A cysteine, set in a strand between a tyrosine and an arginine, marks the binding site on this target, the catalytic domain of a dual specificity phosphatase from Planctomycetia.

Target sequence: MQEIEVGQLWVGHAMDTRDPHSLFDLGIRAVVDLAYEEPPTPLPRQLIYCRFPILDGAGNDAIVLQLALQTIVDLLRSGHRTLVACSAGMSRSPTLTAFALATFRGETPEAVLQRIAASRALEVKGPLWNEVAALFSKIR

Starting minibinder sequence: RKAGFTIYIFLSRDSDDDDDKDDDLDFLFDYNDDKDEEALKKLFSSLSELIRKSGPEPVIRFEKLKPRGIGIIIQAYRN

Structure prediction before any mutation:
Amino acid sequence: MQEIEVGQLWVGHAMDTRDPHSLFDLGIRAVVDLAYEEPPTPLPRQLIYCRFPILDGAGNDAIVLQLALQTIVDLLRSGHRTLVACSAGMSRSPTLTAFALATFRGETPEAVLQRIAASRALEVKGPLWNEVAALFSKIR
Amino acid sequence: RKAGFTIYIFLSRDSDDDDDKDDDLDFLFDYNDDKDEEALKKLFSSLSELIRKSGPEPVIRFEKLKPRGIGIIIQAYRN
Repeated sequence: MQEIEVGQLWVGHAMDTRDPHSLFDLGIRAVVDLAYEEPPTPLPRQLIYCRFPILDGAGNDAIVLQLALQTIVDLLRSGHRTLVACSAGMSRSPTLTAFALATFRGETPEAVLQRIAASRALEVKGPLWNEVAALFSKIR
Repeated sequence: RKAGFTIYIFLSRDSDDDDDKDDDLDFLFDYNDDKDEEALKKLFSSLSELIRKSGPEPVIRFEKLKPRGIGIIIQAYRN
């Protein structure tokens, strides 16, 4: 997993959510699991676990995307060290992170995505990006 | 006909010493609990507001998990 917002947010993949030793070593208190195709991860007690099953592409319900974005923003605003993960960590978690950090810091989502791309390989799906972008104009 | 989605937001707590006498968990549990509970309260409030604003489609159900902690299950179905 890679730290995208210093001391606040990491982006990762499904295997990162299954490694509680690394989560505790980093002081991560919340996990946002976006992988539609992965089963819910049994995390140790004392962690906030949030699962939003998101398809990697078009066809997600707007409310699921909205709830996921709002949850990530709220966790950041509360100061929780948060992992945002999907299956491969290349599309869904970078996309939701880009828009959540854009909201949290007042940056453009594209600027945040460039920062993520400097730290990990990405294959962001355009249709997913566009669906989340349509919702982003409604979240301030 | 696809099923809807299920969202879990979950924080486990060892609230009472029921059938759980594992002291190893007590060490982990002392780790920043008040901040976690405050965050969960804020999540309940903000997500509840979003759900109220979303209208009736998809059909959304809101459940709390109670036995050993505080949690939210949000289930939605397409009509």

The binder's first strand pairs with the target strand carrying Cys50, while its third helix lies against the target helix running from Ile63 to Ser78. All structures and outcomes here come from computation, with no laboratory measurement. Each candidate is built from and compared with the reference, the best design so far.

## Candidate 1

The binder's first strand receives threonine in place of Ile7, which touches target Phe52 and Leu67, and asparagine in place of Ser12, which touches target Arg45. The candidate is expected to be a weaker binder. Its placement is uncertain, but a smaller, polar threonine may suit that hydrophobic patch poorly.

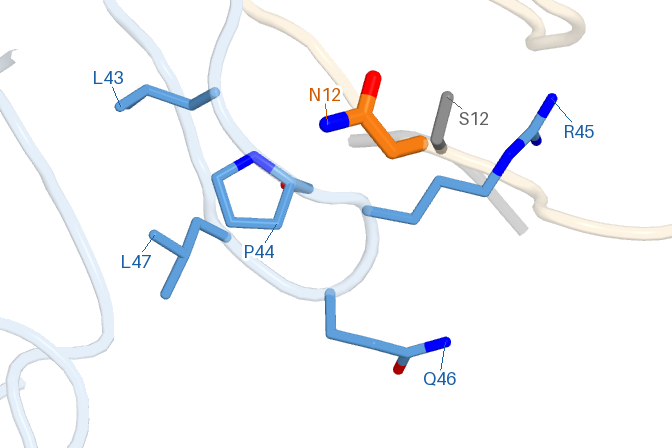
Asparagine (orange) in place of Ser12 (gray), overlaid on the reference pose, with target residues including Arg45 and Gln46 in blue. In every panel, a dashed line is a polar contact in that particular model; only those that persist from model to model count as bonds in the text.

## Candidate 2

Tryptophan goes in place of Tyr8, whose backbone pairs with target Arg51, and asparagine in place of Leu25, which has no steady target contact. Predicted binding is about the same. Trp8 keeps the pairing and touches target Pro40, suggesting that the backbone matters more here than the choice of ring.

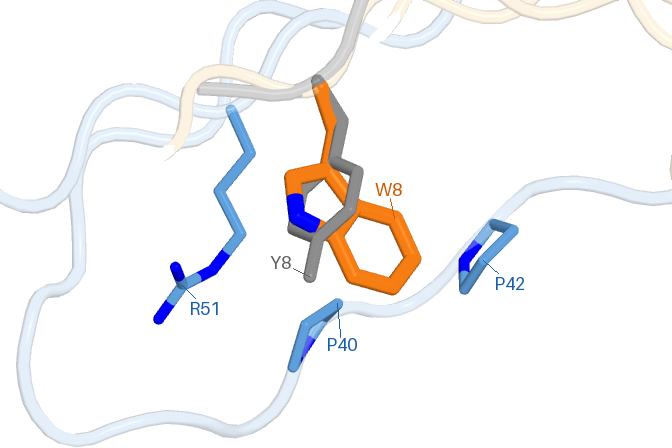
Tryptophan in place of Tyr8, near target Pro40 and Arg51.

## Candidate 3

Tyrosines stand in place of Phe5, which meets target Asp61, Ile63 and Val64, and binder Leu47, which meets target Leu67 and Gln70. A weaker binder is expected. No reliable complex emerges, though either new hydroxyl could be costly to bury against this largely nonpolar surface.

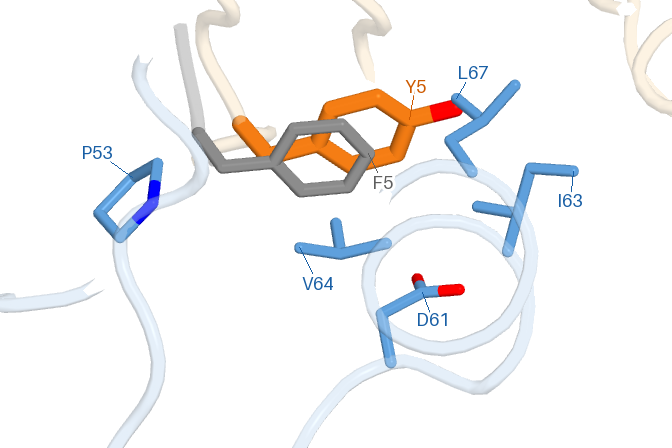
Tyrosine in place of Phe5, near target Asp61, Ile63 and Val64.

## Candidate 4

This candidate has leucine in place of Ile7, beside target Phe52 and Leu67, and proline in place of Ile60, beside target Ile63. It is expected to bind more weakly, and its contacts are unresolved. Proline lacks a backbone amide hydrogen and may disrupt the second strand, although the altered branching at position 7 could also contribute.

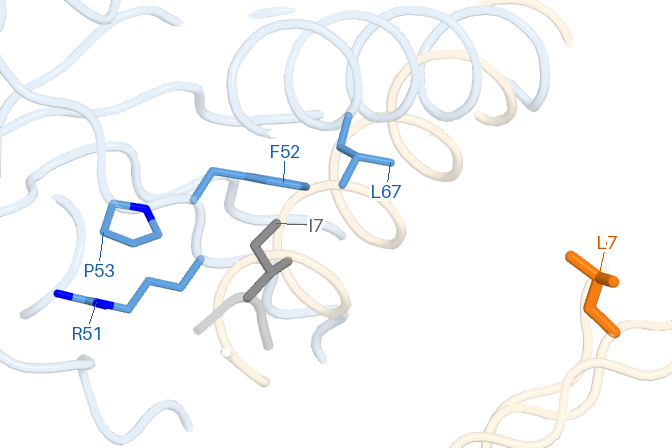
Leucine in place of Ile7, overlaid on the reference pose near target Phe52 and Leu67.

## Candidate 5

Glutamates go in place of Phe10, whose backbone pairs with target Tyr49, and loop residue Tyr31, which rests against and hydrogen-bonds to target Arg29. The prediction is a weaker binder, with no dependable placement. Exchanging rings for charges may remove packing and add repulsion within an already acidic binder.

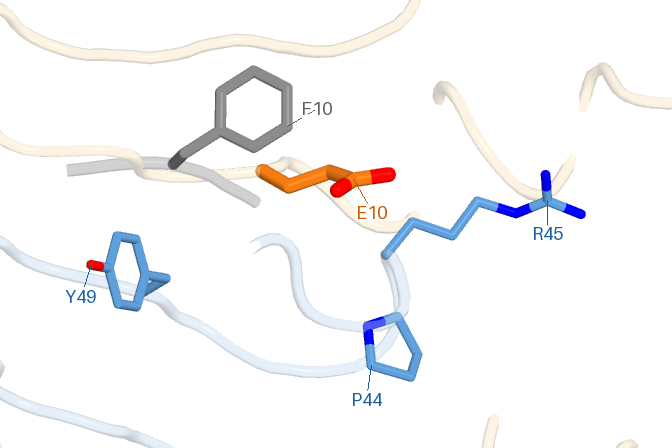
Glutamate in place of Phe10, near target Arg45 and Tyr49.

## Candidate 6

Leucine appears in place of Tyr31, the neighbour of target Arg29, and alanine in place of Pro58, which grazes target Ile63. This is expected to be a weaker binder. Its contacts cannot be trusted, but both candidates lacking Tyr31 fall behind, hinting that the ring is useful.

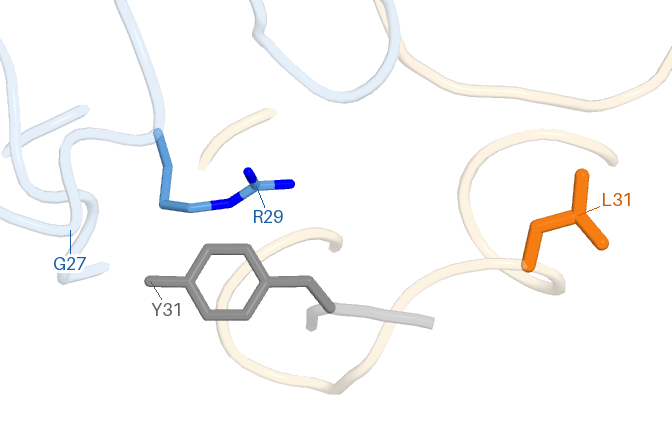
Leucine in place of Tyr31, overlaid on the reference pose near target Gly27 and Arg29.

## Candidate 7

A binder loop takes glutamate in place of Arg13, which brushes target Arg45, and proline in place of Asp14, which forms a salt bridge with that same arginine. Expected binding is essentially unchanged. Glu13 stays in marginal contact and Pro14 loses the bridge, so this probably exposed ion pair seems dispensable.

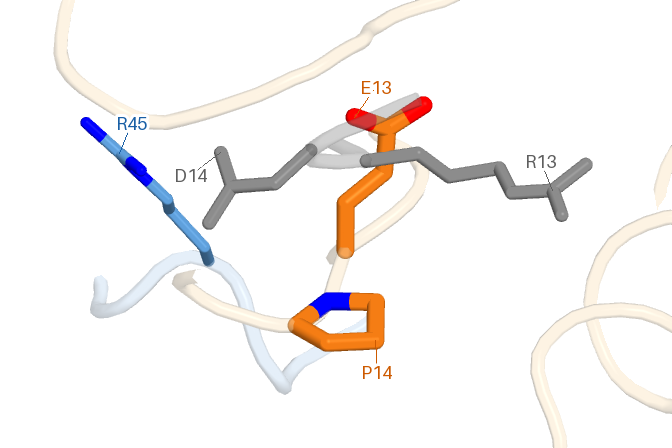
Glutamate and proline in place of Arg13 and Asp14, near target Arg45.

## Candidate 8

Methionine goes in place of Phe29, a loop residue against target Gln46, and glutamate in place of Arg78, the third strand's salt-bridge partner for target Asp61. A weaker binder is predicted, without a clear pose. Repulsion from target Asp61 and loss of aromatic packing are both plausible causes.

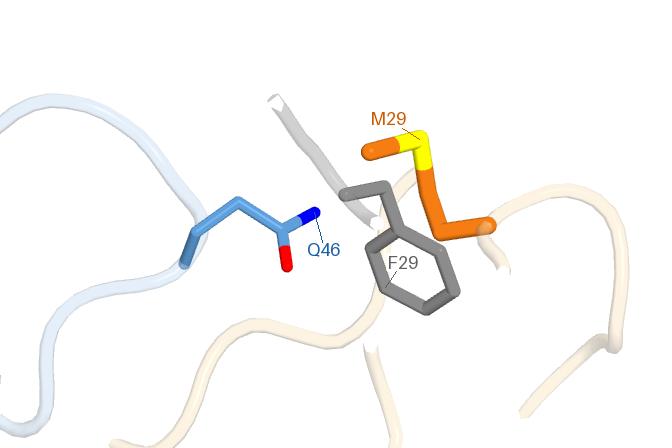
Methionine in place of Phe29, overlaid on the reference pose near target Gln46.

## Candidate 9

The replacements are leucine in place of Ile9, against target Cys50, and proline in place of Lys35, against target His80. The candidate is expected to be a weaker binder. Its geometry is uncertain, though proline may disturb the third helix.

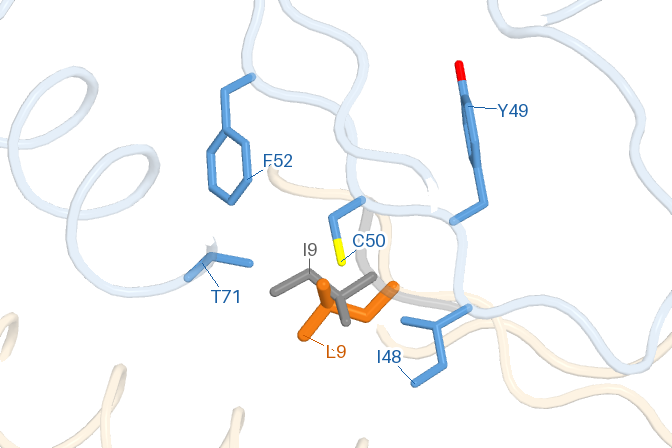
Leucine in place of Ile9, near target Ile48, Cys50 and Phe52.

## Candidate 10

The third helix takes leucine in place of Ile51, which touches target Leu67, and the second strand phenylalanine in place of Pro56, which lacks a steady target contact. A stronger binder is expected, and it becomes the reference.

Leu51 now reaches target Ile63 as well as Leu67, and Phe56 also covers target Ile63. Fuller burial of this hydrophobic patch probably explains the gain, which comes despite the loss of binder Arg78's salt bridge.

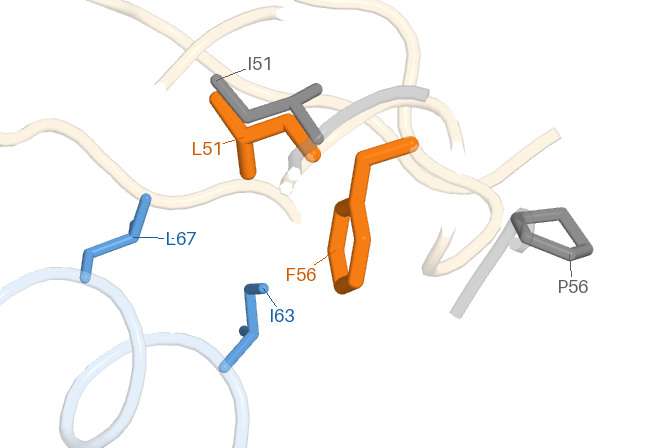
Leucine and phenylalanine in place of Ile51 and Pro56, near target Ile63 and Leu67.

## Candidate 11

Threonine goes in place of Ser46, which hydrogen-bonds to target Asp74, and asparagine in place of binder Leu47, which lies against target Leu67 and Gln70. This is expected to be a stronger binder, and both replacements carry forward.

Thr46 only skims target Gln70 and Asp74, while Asn47 stays against target Leu67 and hydrogen-bonds to target Thr71. A polar group may succeed in this hydrophobic setting because it finds a partner.

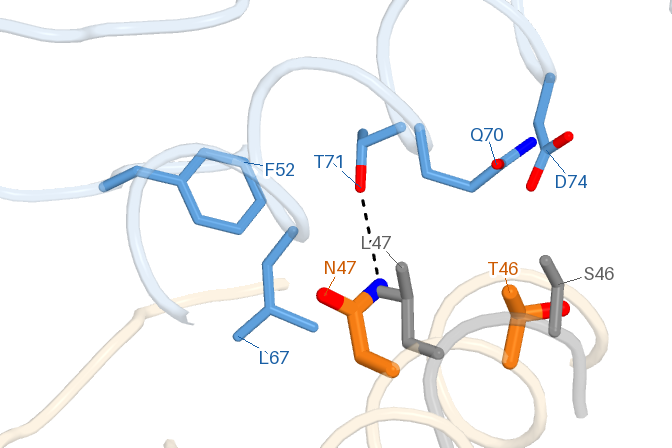
Threonine and asparagine in place of binder Ser46 and Leu47, near target Leu67, Thr71 and Asp74.

## Candidate 12

Serine stands in place of Phe10, paired with target Tyr49, and phenylalanine in place of binder Leu43, which sits against target Thr71 and Leu75. A far weaker binder is expected, with no credible placement. Serine may destabilize the strand, and the bulky ring may crowd the helices, but these effects cannot be separated.

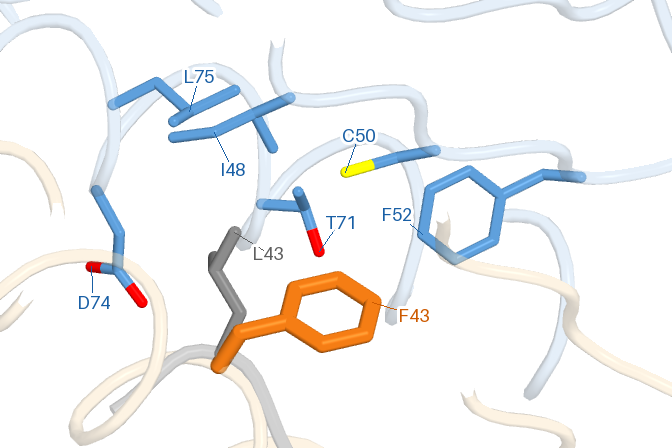
Phenylalanine in place of binder Leu43, near target Ile48, Thr71 and Leu75.

## Candidate 13

Arginine goes in place of Tyr8, now touching target Pro40, Tyr49 and Arg51, and glutamine in place of Leu11, touching target Pro40, Pro42 and Tyr49. Predicted strength is comparable. Arg8 preserves its predecessor's contacts but brings positive charge near target Arg51, while Gln11 hydrogen-bonds to the target backbone at Arg45 and Gln46. The effects may be small or may cancel.

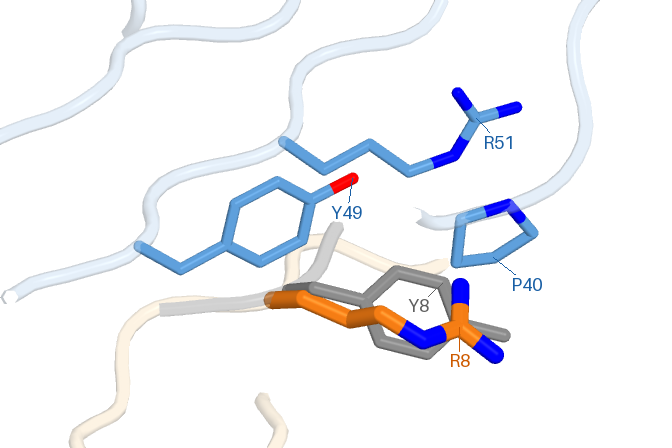
Arginine in place of Tyr8, near target Pro40, Tyr49 and Arg51.

## Candidate 14

Here leucine in place of Ile9, now only grazing target Ile48 through Cys50, accompanies tyrosine in place of Phe44, a helix residue without steady target contact. The result is expected to be a stronger binder and becomes the reference.

Leu9 settles against target Cys50, plausibly improving the fit, while Tyr44 stays off the interface. This points toward proline as the problem in candidate 9, although the surrounding sequence also differs.

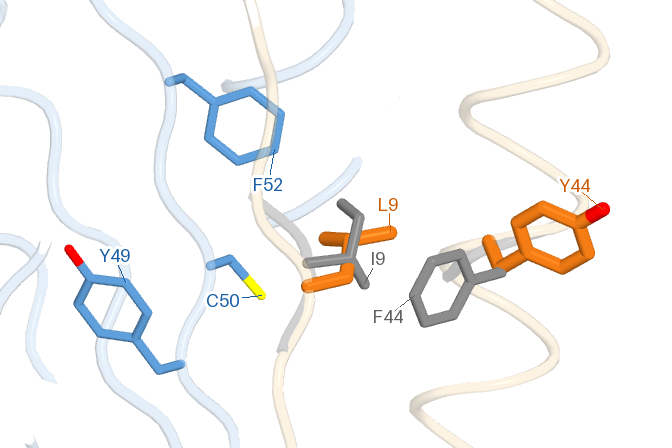
Leucine and tyrosine in place of Ile9 and Phe44, shown with target Tyr49, Cys50 and Phe52.

## Candidate 15

Leucine goes in place of Tyr8, against target Pro40 and Arg51, and alanine in place of Ser54, against target Ile63. An equivalent binder is expected. Both residues keep these contacts, suggesting that neither the ring nor the serine hydroxyl is essential.

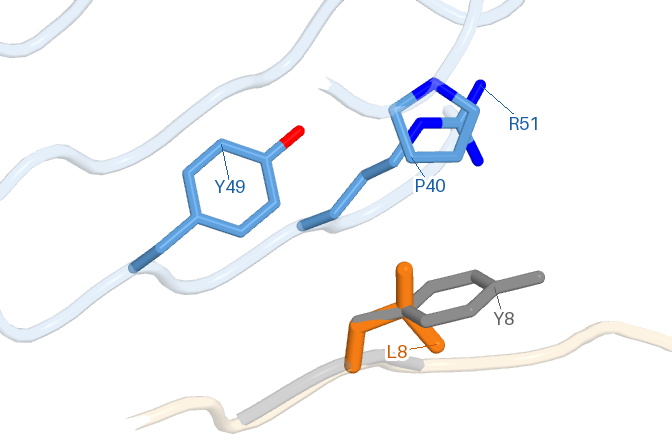
Leucine in place of Tyr8, near target Pro40, Tyr49 and Arg51.

## Candidate 16

The first strand takes glutamate in place of Tyr8, beside target Pro40 and Arg51, and phenylalanine in place of Leu9, against target Cys50. This candidate is expected to be a stronger binder, and both replacements stay.

Glu8 keeps the backbone pairing with target Arg51 and adds a salt bridge to it, while Phe9 spans target Cys50 and Phe52. Neighbouring strand side chains point opposite ways, so the pair may improve charge matching on one face and packing on the other.

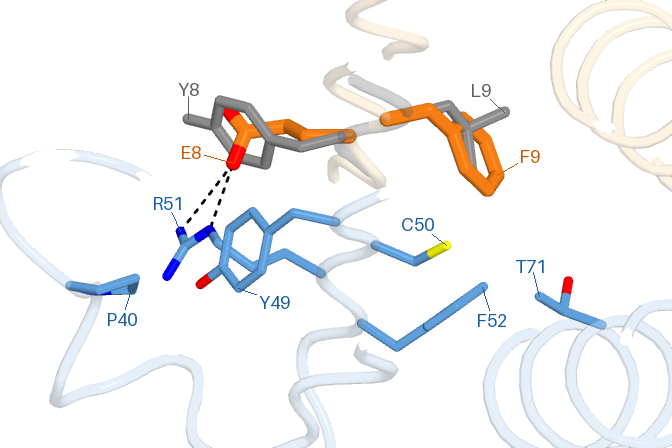
Glutamate and phenylalanine in place of Tyr8 and Leu9, near target Cys50, Arg51 and Phe52.

## What the target wants

Candidate 16 is the best design overall and is expected to be a far stronger binder than the start. It combines its own replacements with those of candidates 10, 11 and 14.

Final sequence: RKAGFTIEFFLSRDSDDDDDKDDDLDFLFDYNDDKDEEALKKLYSTNSELLRKSGFEPVIRFEKLKPRGIGIIIQAYRN

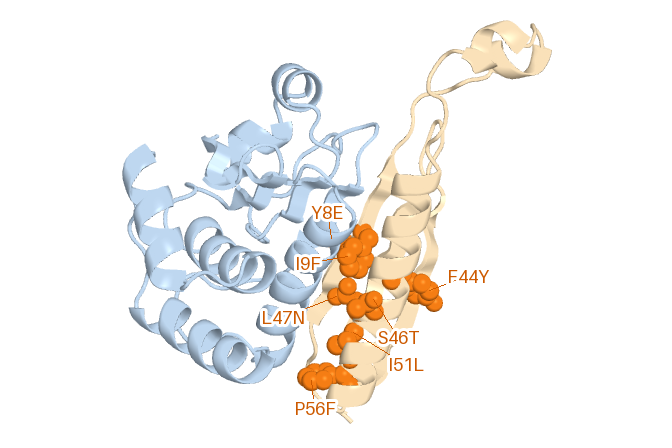
The final complex, with the target pale blue, the binder pale orange and side chains that differ from the start as orange spheres.

The predictions favor a binder strand whose backbone at positions 8 and 10 pairs with target Arg51 and Tyr49. Its side chains should be large and hydrophobic at Phe5, Ile7, Phe9 and Phe10. Position 8 accepts varied residues, with glutamate complementing target Arg51.

Along the target helix, they favor binder Leu50, Leu51 and Phe56 covering target Ile63 and Leu67, binder Leu43 against target Thr71 and Leu75, and a hydrogen-bond partner for target Thr71 at binder position 47. At the rim, binder Asp36 and Arg78 meet opposite charges on target Arg29 and Asp61.

They disfavor added polarity at binder positions 5, 7 and 10, aromatic bulk at 43 and 47, proline at 35 and 60, loss of the rings at 29 and 31, and charge reversal at 78. Because every replacement comes paired with another, each of these preferences remains an inference.